# Substitutions in a nanobody designed against an HK97 gp10 family phage protein

The target is an HK97 gp10 family phage protein from Micromonosporaceae, possibly a single domain of it.

Target sequence: MARTKITFKPGALERIGRQAVEQFNAKMQPVMDEVFEECSGRPVGEVKPVLARHWTAGGGKPIPEPQLTRWAELISGGQRIVLRNGG

Starting nanobody, numbered sequentially along the chain: QVQLVESGGGLVQAGGSLRLSCAASGYGFLIIVMGWFRQAPGKEREGVAAMAILGTSTLYADSVKGRFTISRDKGKNTVYLQMDSLKPEDTATYYCAALASRYGGGLSLHWGQGTQVTVSS

Co-folded model of the target and the binder:
């Protein structure tokens, strides 16, 4: 009985990537919740450095603009950030 | 735009070794997965090895398990493919691939230009 050699196609990278993003978001959600509890309602200028510091300390790469400001504005306005798969 | 720059291909005798490298660059993207594919003339492009950059998963084609090792530099978007015990059937153009996430956006797949690996008997 001949066995088919196992290979993989580019779609396998998307499956691995979706799983990796899901696991990363699960790890980083508590980090974002800590930032929210620490800084919710504060001026954006105070939120941004706290967010940037906690994110990198928790294992994230520096958040590029405009995303850093967008997240800081939400936290400043009292909105909790919920990390989603795919981005 | 994500850019991938490959290097390390060449001609080698059967039983020999080569090390391929691929550096990813770009602003505004998070590299999630990187890997290597190969294509010989007259054949479909096939996956060789891949690893999560975000996470710890790895994947190898059965044909290269135990001979090839994918690895990366910590803190950089650079991956390597160490190819040991090379066989003539490993002869192909090797392409680096990267899956990238745009913050607040979707996933996109990017390819390098390819580097030739030729294994002579």
């Amino acid at each position: 009985m001949a066995r088919t050699k196992i290979t993989f196609k580019p779609g396998a990278l998307e499956r691995i990537g979706r799983q990796a993003v899901e696991q990363f978001n699960a790890k980083m959600q508590p980090v974002m919740d800590e930032v929210f509890e620490e800084c919710s309602g504060r001026p954006v200028g105070e939120v941004k450095p706290v967010l940037a510091r906690h994110w990198t300390a928790g294992g994230g790469k520096p958040i590029p603009e405009p995303q850093l400001t967008r997240w800081a504005e939400l936290i400043s306005g009292g909105q909790r950030i919920v990390l989603r798969n795919g981005g | 735009q994500v850019q991938l720059v490959e290097s390390g291909g060449g001609l080698v005798q059967a039983g020999g070794s080569l090390r391929l490298s691929c550096a990813a660059s770009g602003y505004g993207f998070l590299i999630i997965v990187m890997g290597w594919f190969r294509q010989a003339p007259g054949k479909e492009r096939e996956g060789v090895a891949a690893m999560a950059i975000l996470g710890t998963s790895t994947l190898y084609a059965d044909s290269v398990k135990g001979r090839f090792t994918i690895s990366r530099d910590k803190g950089k978007n650079t991956v390597y493919l160490q190819m040991d015990s090379l066989k003539p059937e490993d002869t192909a153009t090797y392409y680096c691939a990267a899956l990238a996430s745009r913050y607040g956006g979707g996933l996109s797949l990017h390819w390098g230009q390819g580097t030739q690996v030729t294994v002579s008997s």

All structures and outcomes described here are computational predictions for the binding interface, not measurements.

1. The first variant combines Leu54Arg in CDR2 with Leu107Pro in CDR3, and predicted binding is weaker. In the starting design, Leu54 lies against target Ala20, Val21 and Phe24, and Leu107 against target Arg18. The variant cannot be placed reliably. A charge on a hydrophobic patch or a constrained CDR3 backbone could each be responsible.

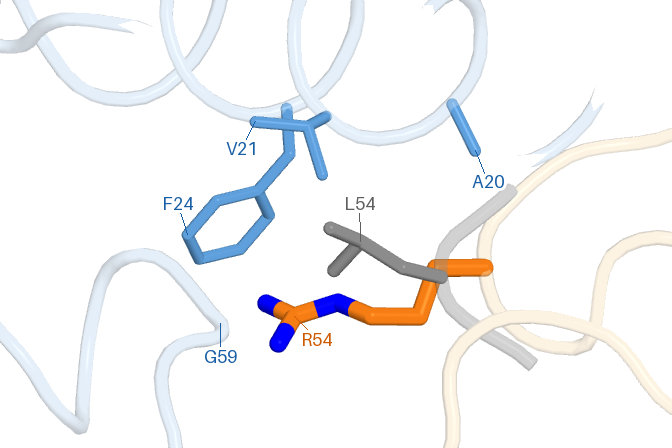
Leu54Arg beside target Ala20, Val21 and Phe24, with the old side chain gray, the new one orange and target residues blue. Dashes in these pictures mark polar contacts in a single prediction; the text goes by what most predictions agree on, which may be fewer bonds.

2. With Val33Thr (CDR1), Leu59Ala (CDR2) and Tyr103His (CDR3), predicted affinity falls sharply. Val33 originally meets target Leu13 and Ile16, Leu59 meets Phe8 and Ile16, and Tyr103 meets Pro64 and Gln67. No dependable binding geometry remains. Each replacement is smaller or more polar, so lost hydrophobic surface is a plausible shared cause.

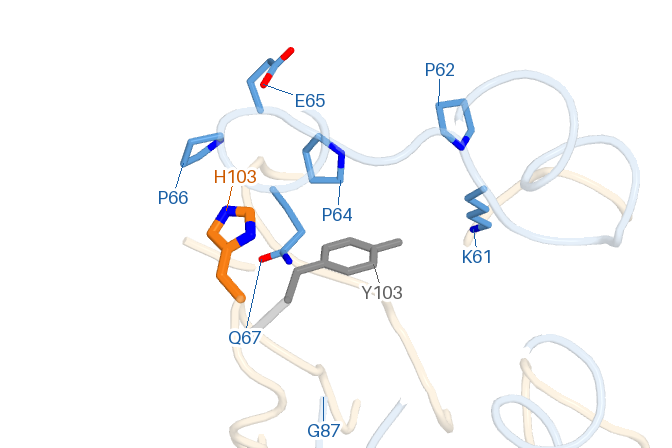
Tyr103His near target Pro64 and Gln67, with the variant laid onto the earlier design's pose.

3. Ala50Phe (CDR2) and Leu109Ile (CDR3) give a far poorer predicted binder. Ala50 sits against target Phe8, while Leu109 only grazes target Pro10 and Leu13. The variant's position is uncertain. A phenyl ring may not fit where a methyl group did, although the two substitutions are not separated.

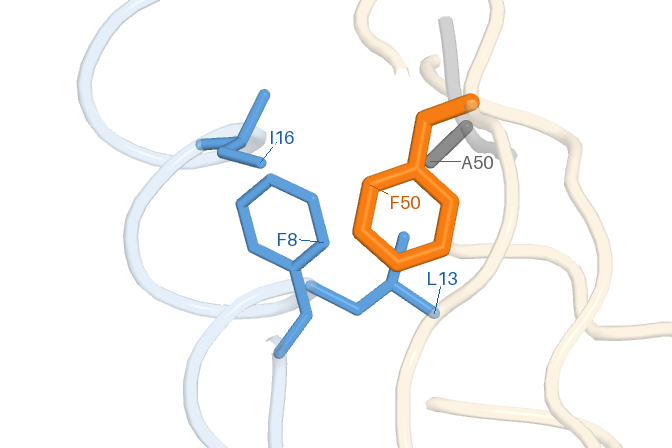
Ala50Phe near target Phe8, Leu13 and Ile16.

4. Leu59Ile together with Gly105Ala (CDR3) leaves predicted binding essentially unchanged. Ile59 preserves the contacts with target Phe8 and Ile16 and also reaches Ile6, suggesting that either aliphatic isomer suits this site. Ala105 gives up the glycine's marginal contact with target Gly86 and Gly87.

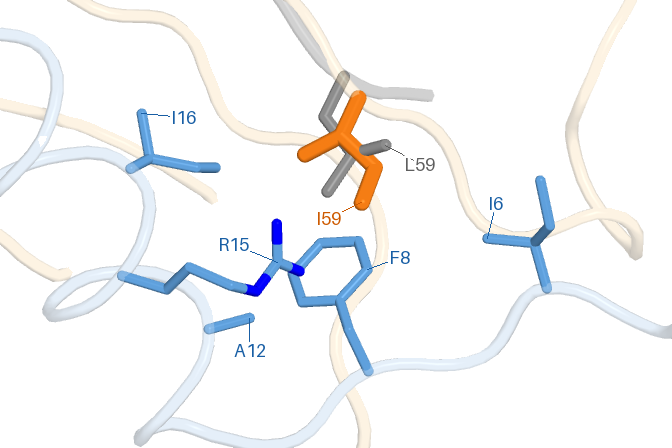
Leu59Ile near target Ile6, Phe8 and Ile16.

5. The pairing of Tyr27Phe (CDR1) and Ser101Arg (CDR3) is predicted to be tolerated, without clear gain. Phe27 loses the tyrosine's contact with target Pro64. Arg101 extends beyond the serine's neighbors, target Gly86 and Gly87, to Val21, Arg84 and Asn85, but only brushes them. Binder Gly47 and Ala61 engage target Thr7, while Tyr103 leaves target Gln67.

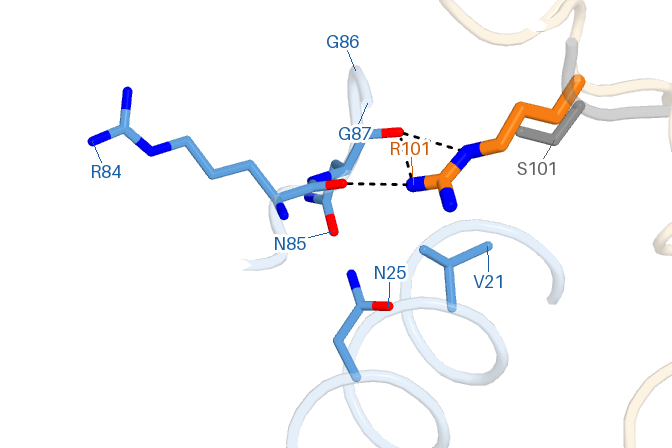
Ser101Arg near target Val21 and the Arg84 to Gly87 segment.

6. Gly55Asn in CDR2 makes little difference to predicted affinity. Whereas glycine has no stable partner, asparagine rests against target Ala20 and hydrogen-bonds to Gln23. The Thr7 contacts reappear, and binder Arg72 approaches the like-charged target Lys61. The new hydrogen bond may merely replace bonds to water.

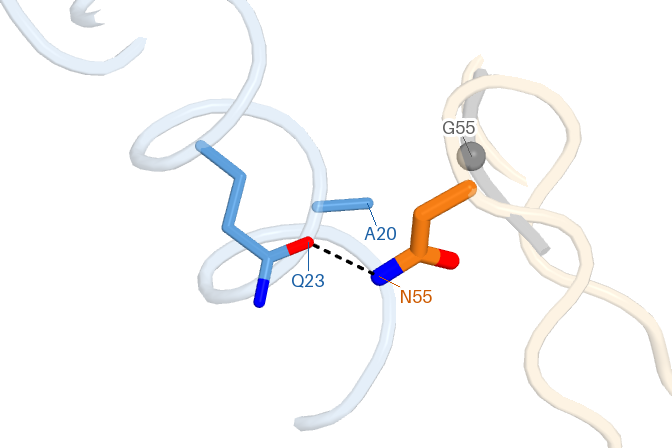
Gly55Asn beside target Ala20 and Gln23.

7. Val33Pro is predicted to be damaging. The valine lies against target Leu13 and Ile16, and with proline no reliable complex emerges. Proline removes a backbone hydrogen-bond donor and reshapes the side chain, which probably disturbs both the local fold and the fit to this helix.

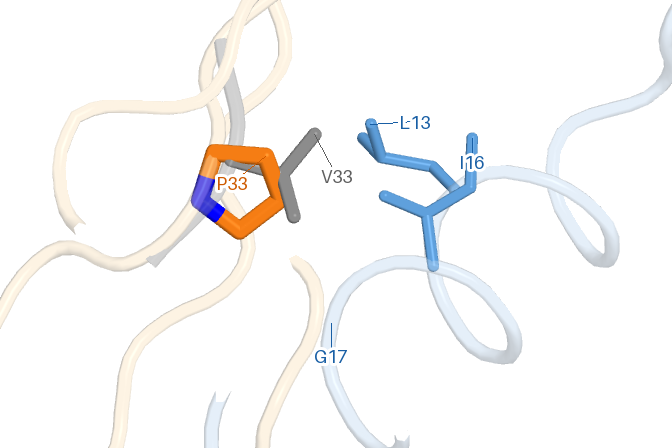
Val33Pro near target Leu13, Ile16 and Gly17.

8. With Gly106Pro in CDR3, predicted binding is improved, and this variant becomes the best design so far. The contacts do not explain the gain: glycine grazes target Gly86, and proline has no consistent partner here. It may instead stiffen the loop in a useful conformation.

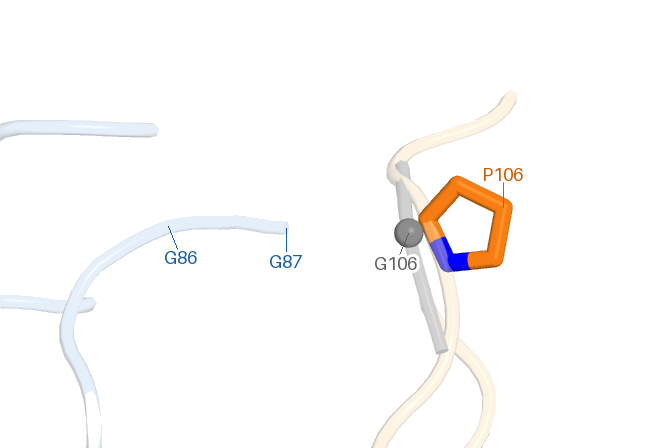
Gly106Pro near target Gly86 and Gly87.

9. When Ser101Arg and Leu107Met are added, predicted affinity rises, and both are carried forward. Ser101 has no stable contact in the preceding design, whereas Arg101 hydrogen-bonds to the backbone of target Arg84 and Asn85. Met107 settles against target Gly17 and Arg18, where leucine only brushed Arg18. Binder Tyr103 also reaches target Trp71. The reach and flexibility of the new side chains may help, but neither can be credited alone.

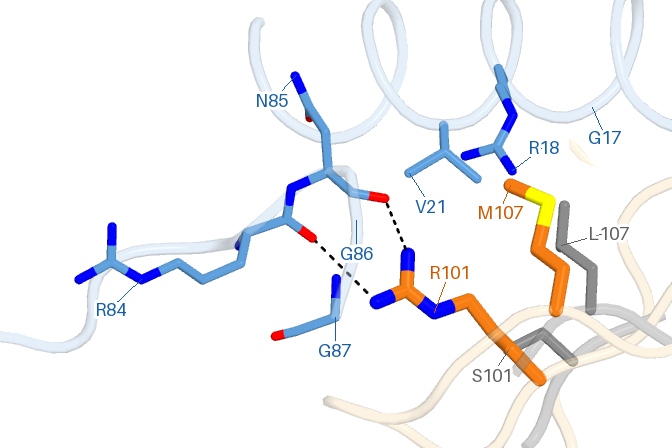
Leu107Met and Ser101Arg near target Gly17, Arg18, Arg84 and Asn85.

10. Gly55Asn on this new background leaves predicted binding about the same and is not retained. Asparagine again contacts target Ala20 and hydrogen-bonds to Gln23. Meanwhile, binder Arg101 loses its bond to target Arg84 and Met107 loses target Gly17, possibly offsetting any benefit.

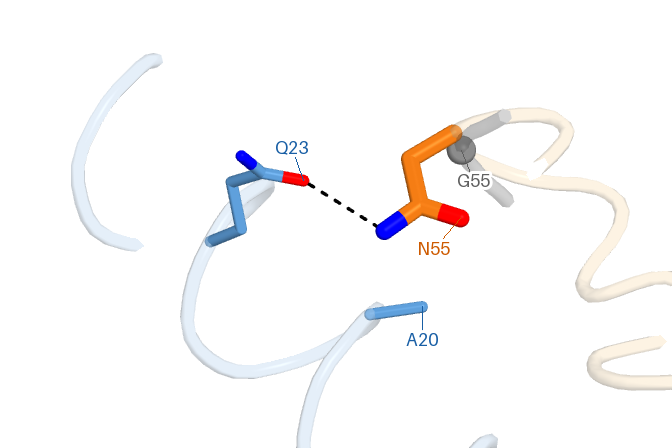
Gly55Asn near target Ala20 and Gln23.

11. Leu30Ile (CDR1), Leu54Tyr and Thr56Gly (both CDR2) produce a better predicted binder, now the best design so far. Ile30 reaches target Lys61, where leucine had no lasting contact. Position 54 shifts from target Ala20, Val21 and Phe24 to Gln23, Phe24 and Lys27, a mixed surface that should suit a ring with a polar tip. Neither residue at position 56 engages the target. Elsewhere, the Thr7 contacts return, binder Tyr103 exchanges target Gln67 for Phe24, and Arg101 loses its bond to target Asn85.

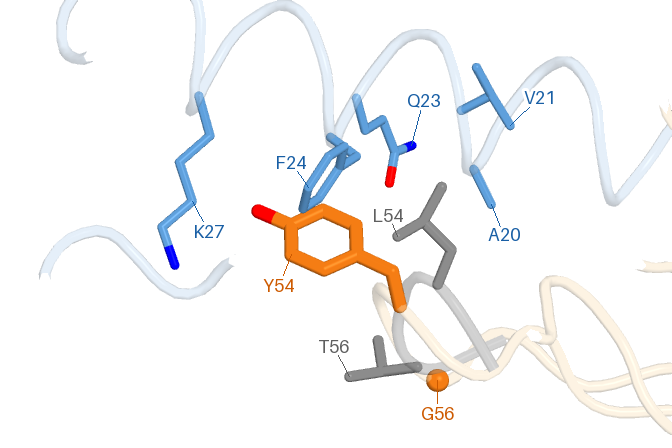
Leu54Tyr and Thr56Gly near target Gln23, Phe24 and Lys27.

12. For Phe29Tyr (CDR1), Gly55Asn and Ser108Thr (CDR3), predicted binding is reduced. Positions 29 and 108 make no stable target contact before or after. Asn55 makes its usual contacts with target Ala20 and Gln23, and Arg101 regains its bond to target Asn85. However, binder Tyr54, Leu59 and Tyr103 lose target Gln23, Ile16 and Phe24, respectively, which may outweigh those additions.

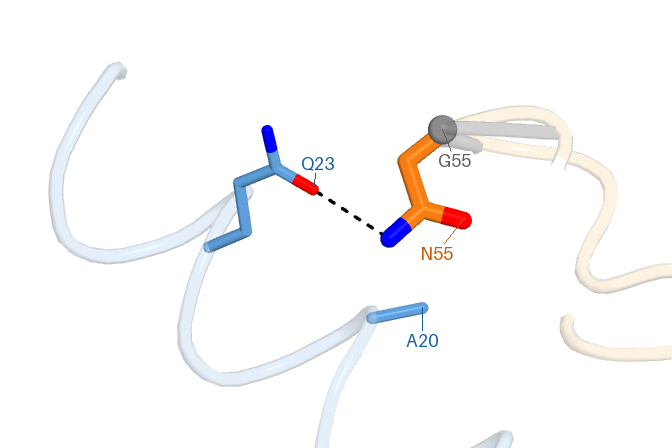
Gly55Asn with target Ala20 and Gln23.

13. Combining Phe29Tyr and Gly55Asn with Ile53Leu (CDR2) also gives weaker predicted binding. Positions 29 and 53 remain without stable partners, Asn55 hydrogen-bonds to target Gln23, and binder Arg72 nears target Lys61. Phe29Tyr is common to this variant and the last, so it may act indirectly through loop shape, but it is never tested alone.

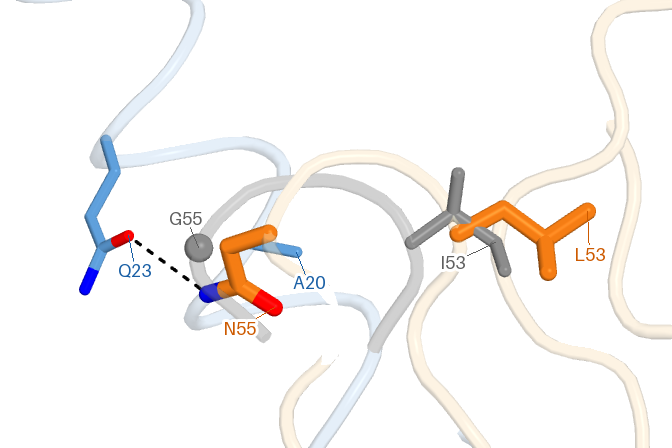
Gly55Asn and Ile53Leu, shown with target Ala20 and Gln23.

14. With the single reversion Tyr54Leu, predicted affinity falls. Leucine keeps target Phe24 and recovers Ala20, but gives up Gln23 and Lys27. The Thr7 contacts also disappear, while binder Tyr103 regains target Gln67. This isolates a benefit of tyrosine in this background, probably from its longer reach along the helix.

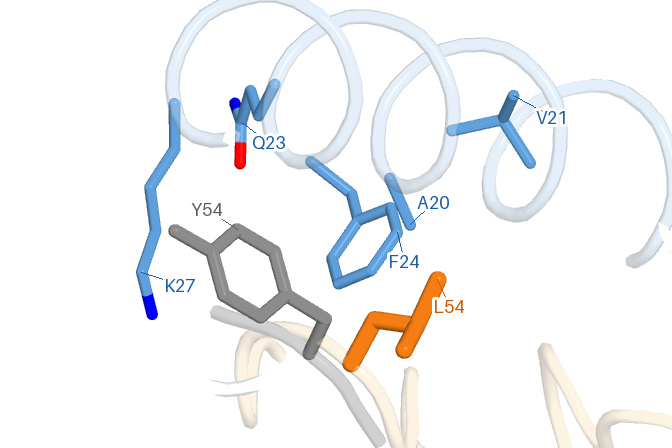
Tyr54Leu near target Ala20, Gln23, Phe24 and Lys27.

15. Gly55Asn with Ser57Val (CDR2) has no appreciable effect on predicted binding. Asn55 lies against target Ala20 and Gln23 and hydrogen-bonds to the latter. Val57, like the serine, only skims target Ile16, so its hydrophobicity seems little used. Binder Leu59 gains target Ala12, while Met107 loses target Gly17.

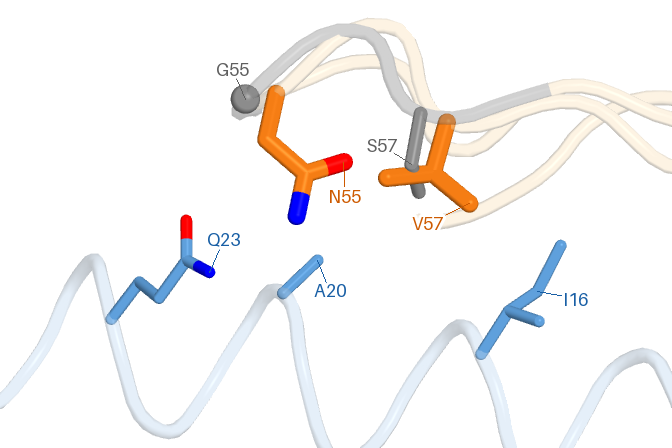
Gly55Asn and Ser57Val near target Ile16, Ala20 and Gln23.

16. Ala97Trp, at the base of CDR3, yields a poorer predicted binder. Tryptophan presses against target Leu13, which alanine only grazes, and binder Ile30, Tyr54 and Ser57 gain contacts with target Phe24, Ala20 and Ile16, respectively. Yet binder Val33 loses target Leu13, and Phe37 loses target Phe8 and Lys9. The bulky ring appears to displace established contacts.

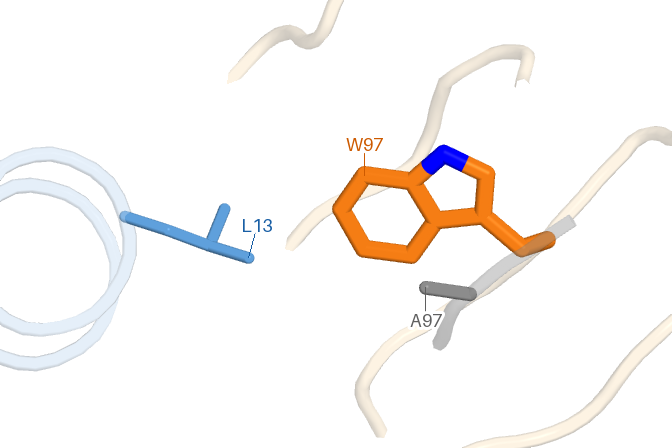
Ala97Trp beside target Leu13.

The best design overall is variant 11, which carries Leu30Ile, Leu54Tyr, Thr56Gly, Ser101Arg, Gly106Pro and Leu107Met. Its predicted binding is much stronger than that of the starting design, although the modelled interface is only moderately certain.

Final sequence: QVQLVESGGGLVQAGGSLRLSCAASGYGFIIIVMGWFRQAPGKEREGVAAMAIYGGSTLYADSVKGRFTISRDKGKNTVYLQMDSLKPEDTATYYCAALARRYGGPMSLHWGQGTQVTVSS

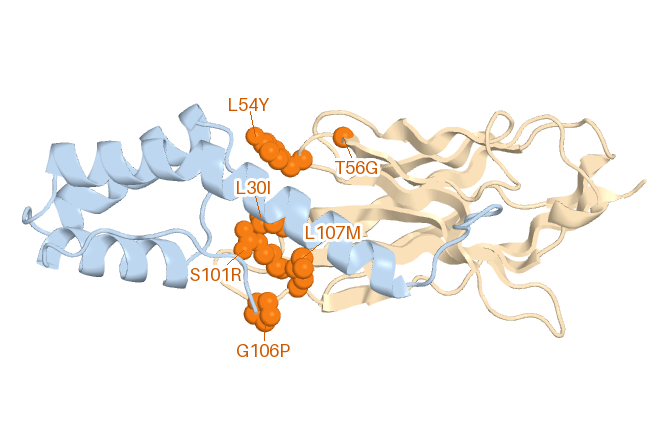
The final complex, with the target pale blue, the binder pale orange and side chains that differ from the start as orange spheres.

The predictions favor preserving a hydrophobic face over target Phe8, Pro10, Leu13 and Ile16, formed by binder Val33, Phe37, Ala50, Leu59 and Trp111, with Ile32 covering target Gly17 and Val21. Isoleucine appears acceptable at position 59. In the framework, Gly47 and Asp62 hydrogen-bond to the target backbone from Ile6 to Phe8, and Glu44 forms a salt bridge with target Lys9.

Around this core, the predictions favor tyrosine over leucine at position 54, facing target Gln23, Phe24 and Lys27, and proline over glycine at 106, which ends up against target Gly87. Long, flexible Arg101 and Met107 are favored as a pair, and in the final model they lie against target Val21 and against Gly17 and Arg18, respectively. Binder Tyr103 nestles among target Phe24, Trp55, Ile63, Pro64 and Trp71, hydrogen-bonding to Trp55 and the Lys61 backbone, which suggests keeping a hydroxyl-bearing aromatic there.

The predictions disfavor proline at binder position 33 and tryptophan at 97. Less certainly, because the evidence comes from combinations, they disfavor bulk at 50, tyrosine at 29, arginine at 54, proline at 107, and smaller or more polar residues at 33, 59 and 103. An added contact is not enough in itself: Asn55 repeatedly hydrogen-bonds to target Gln23 without improving predicted binding.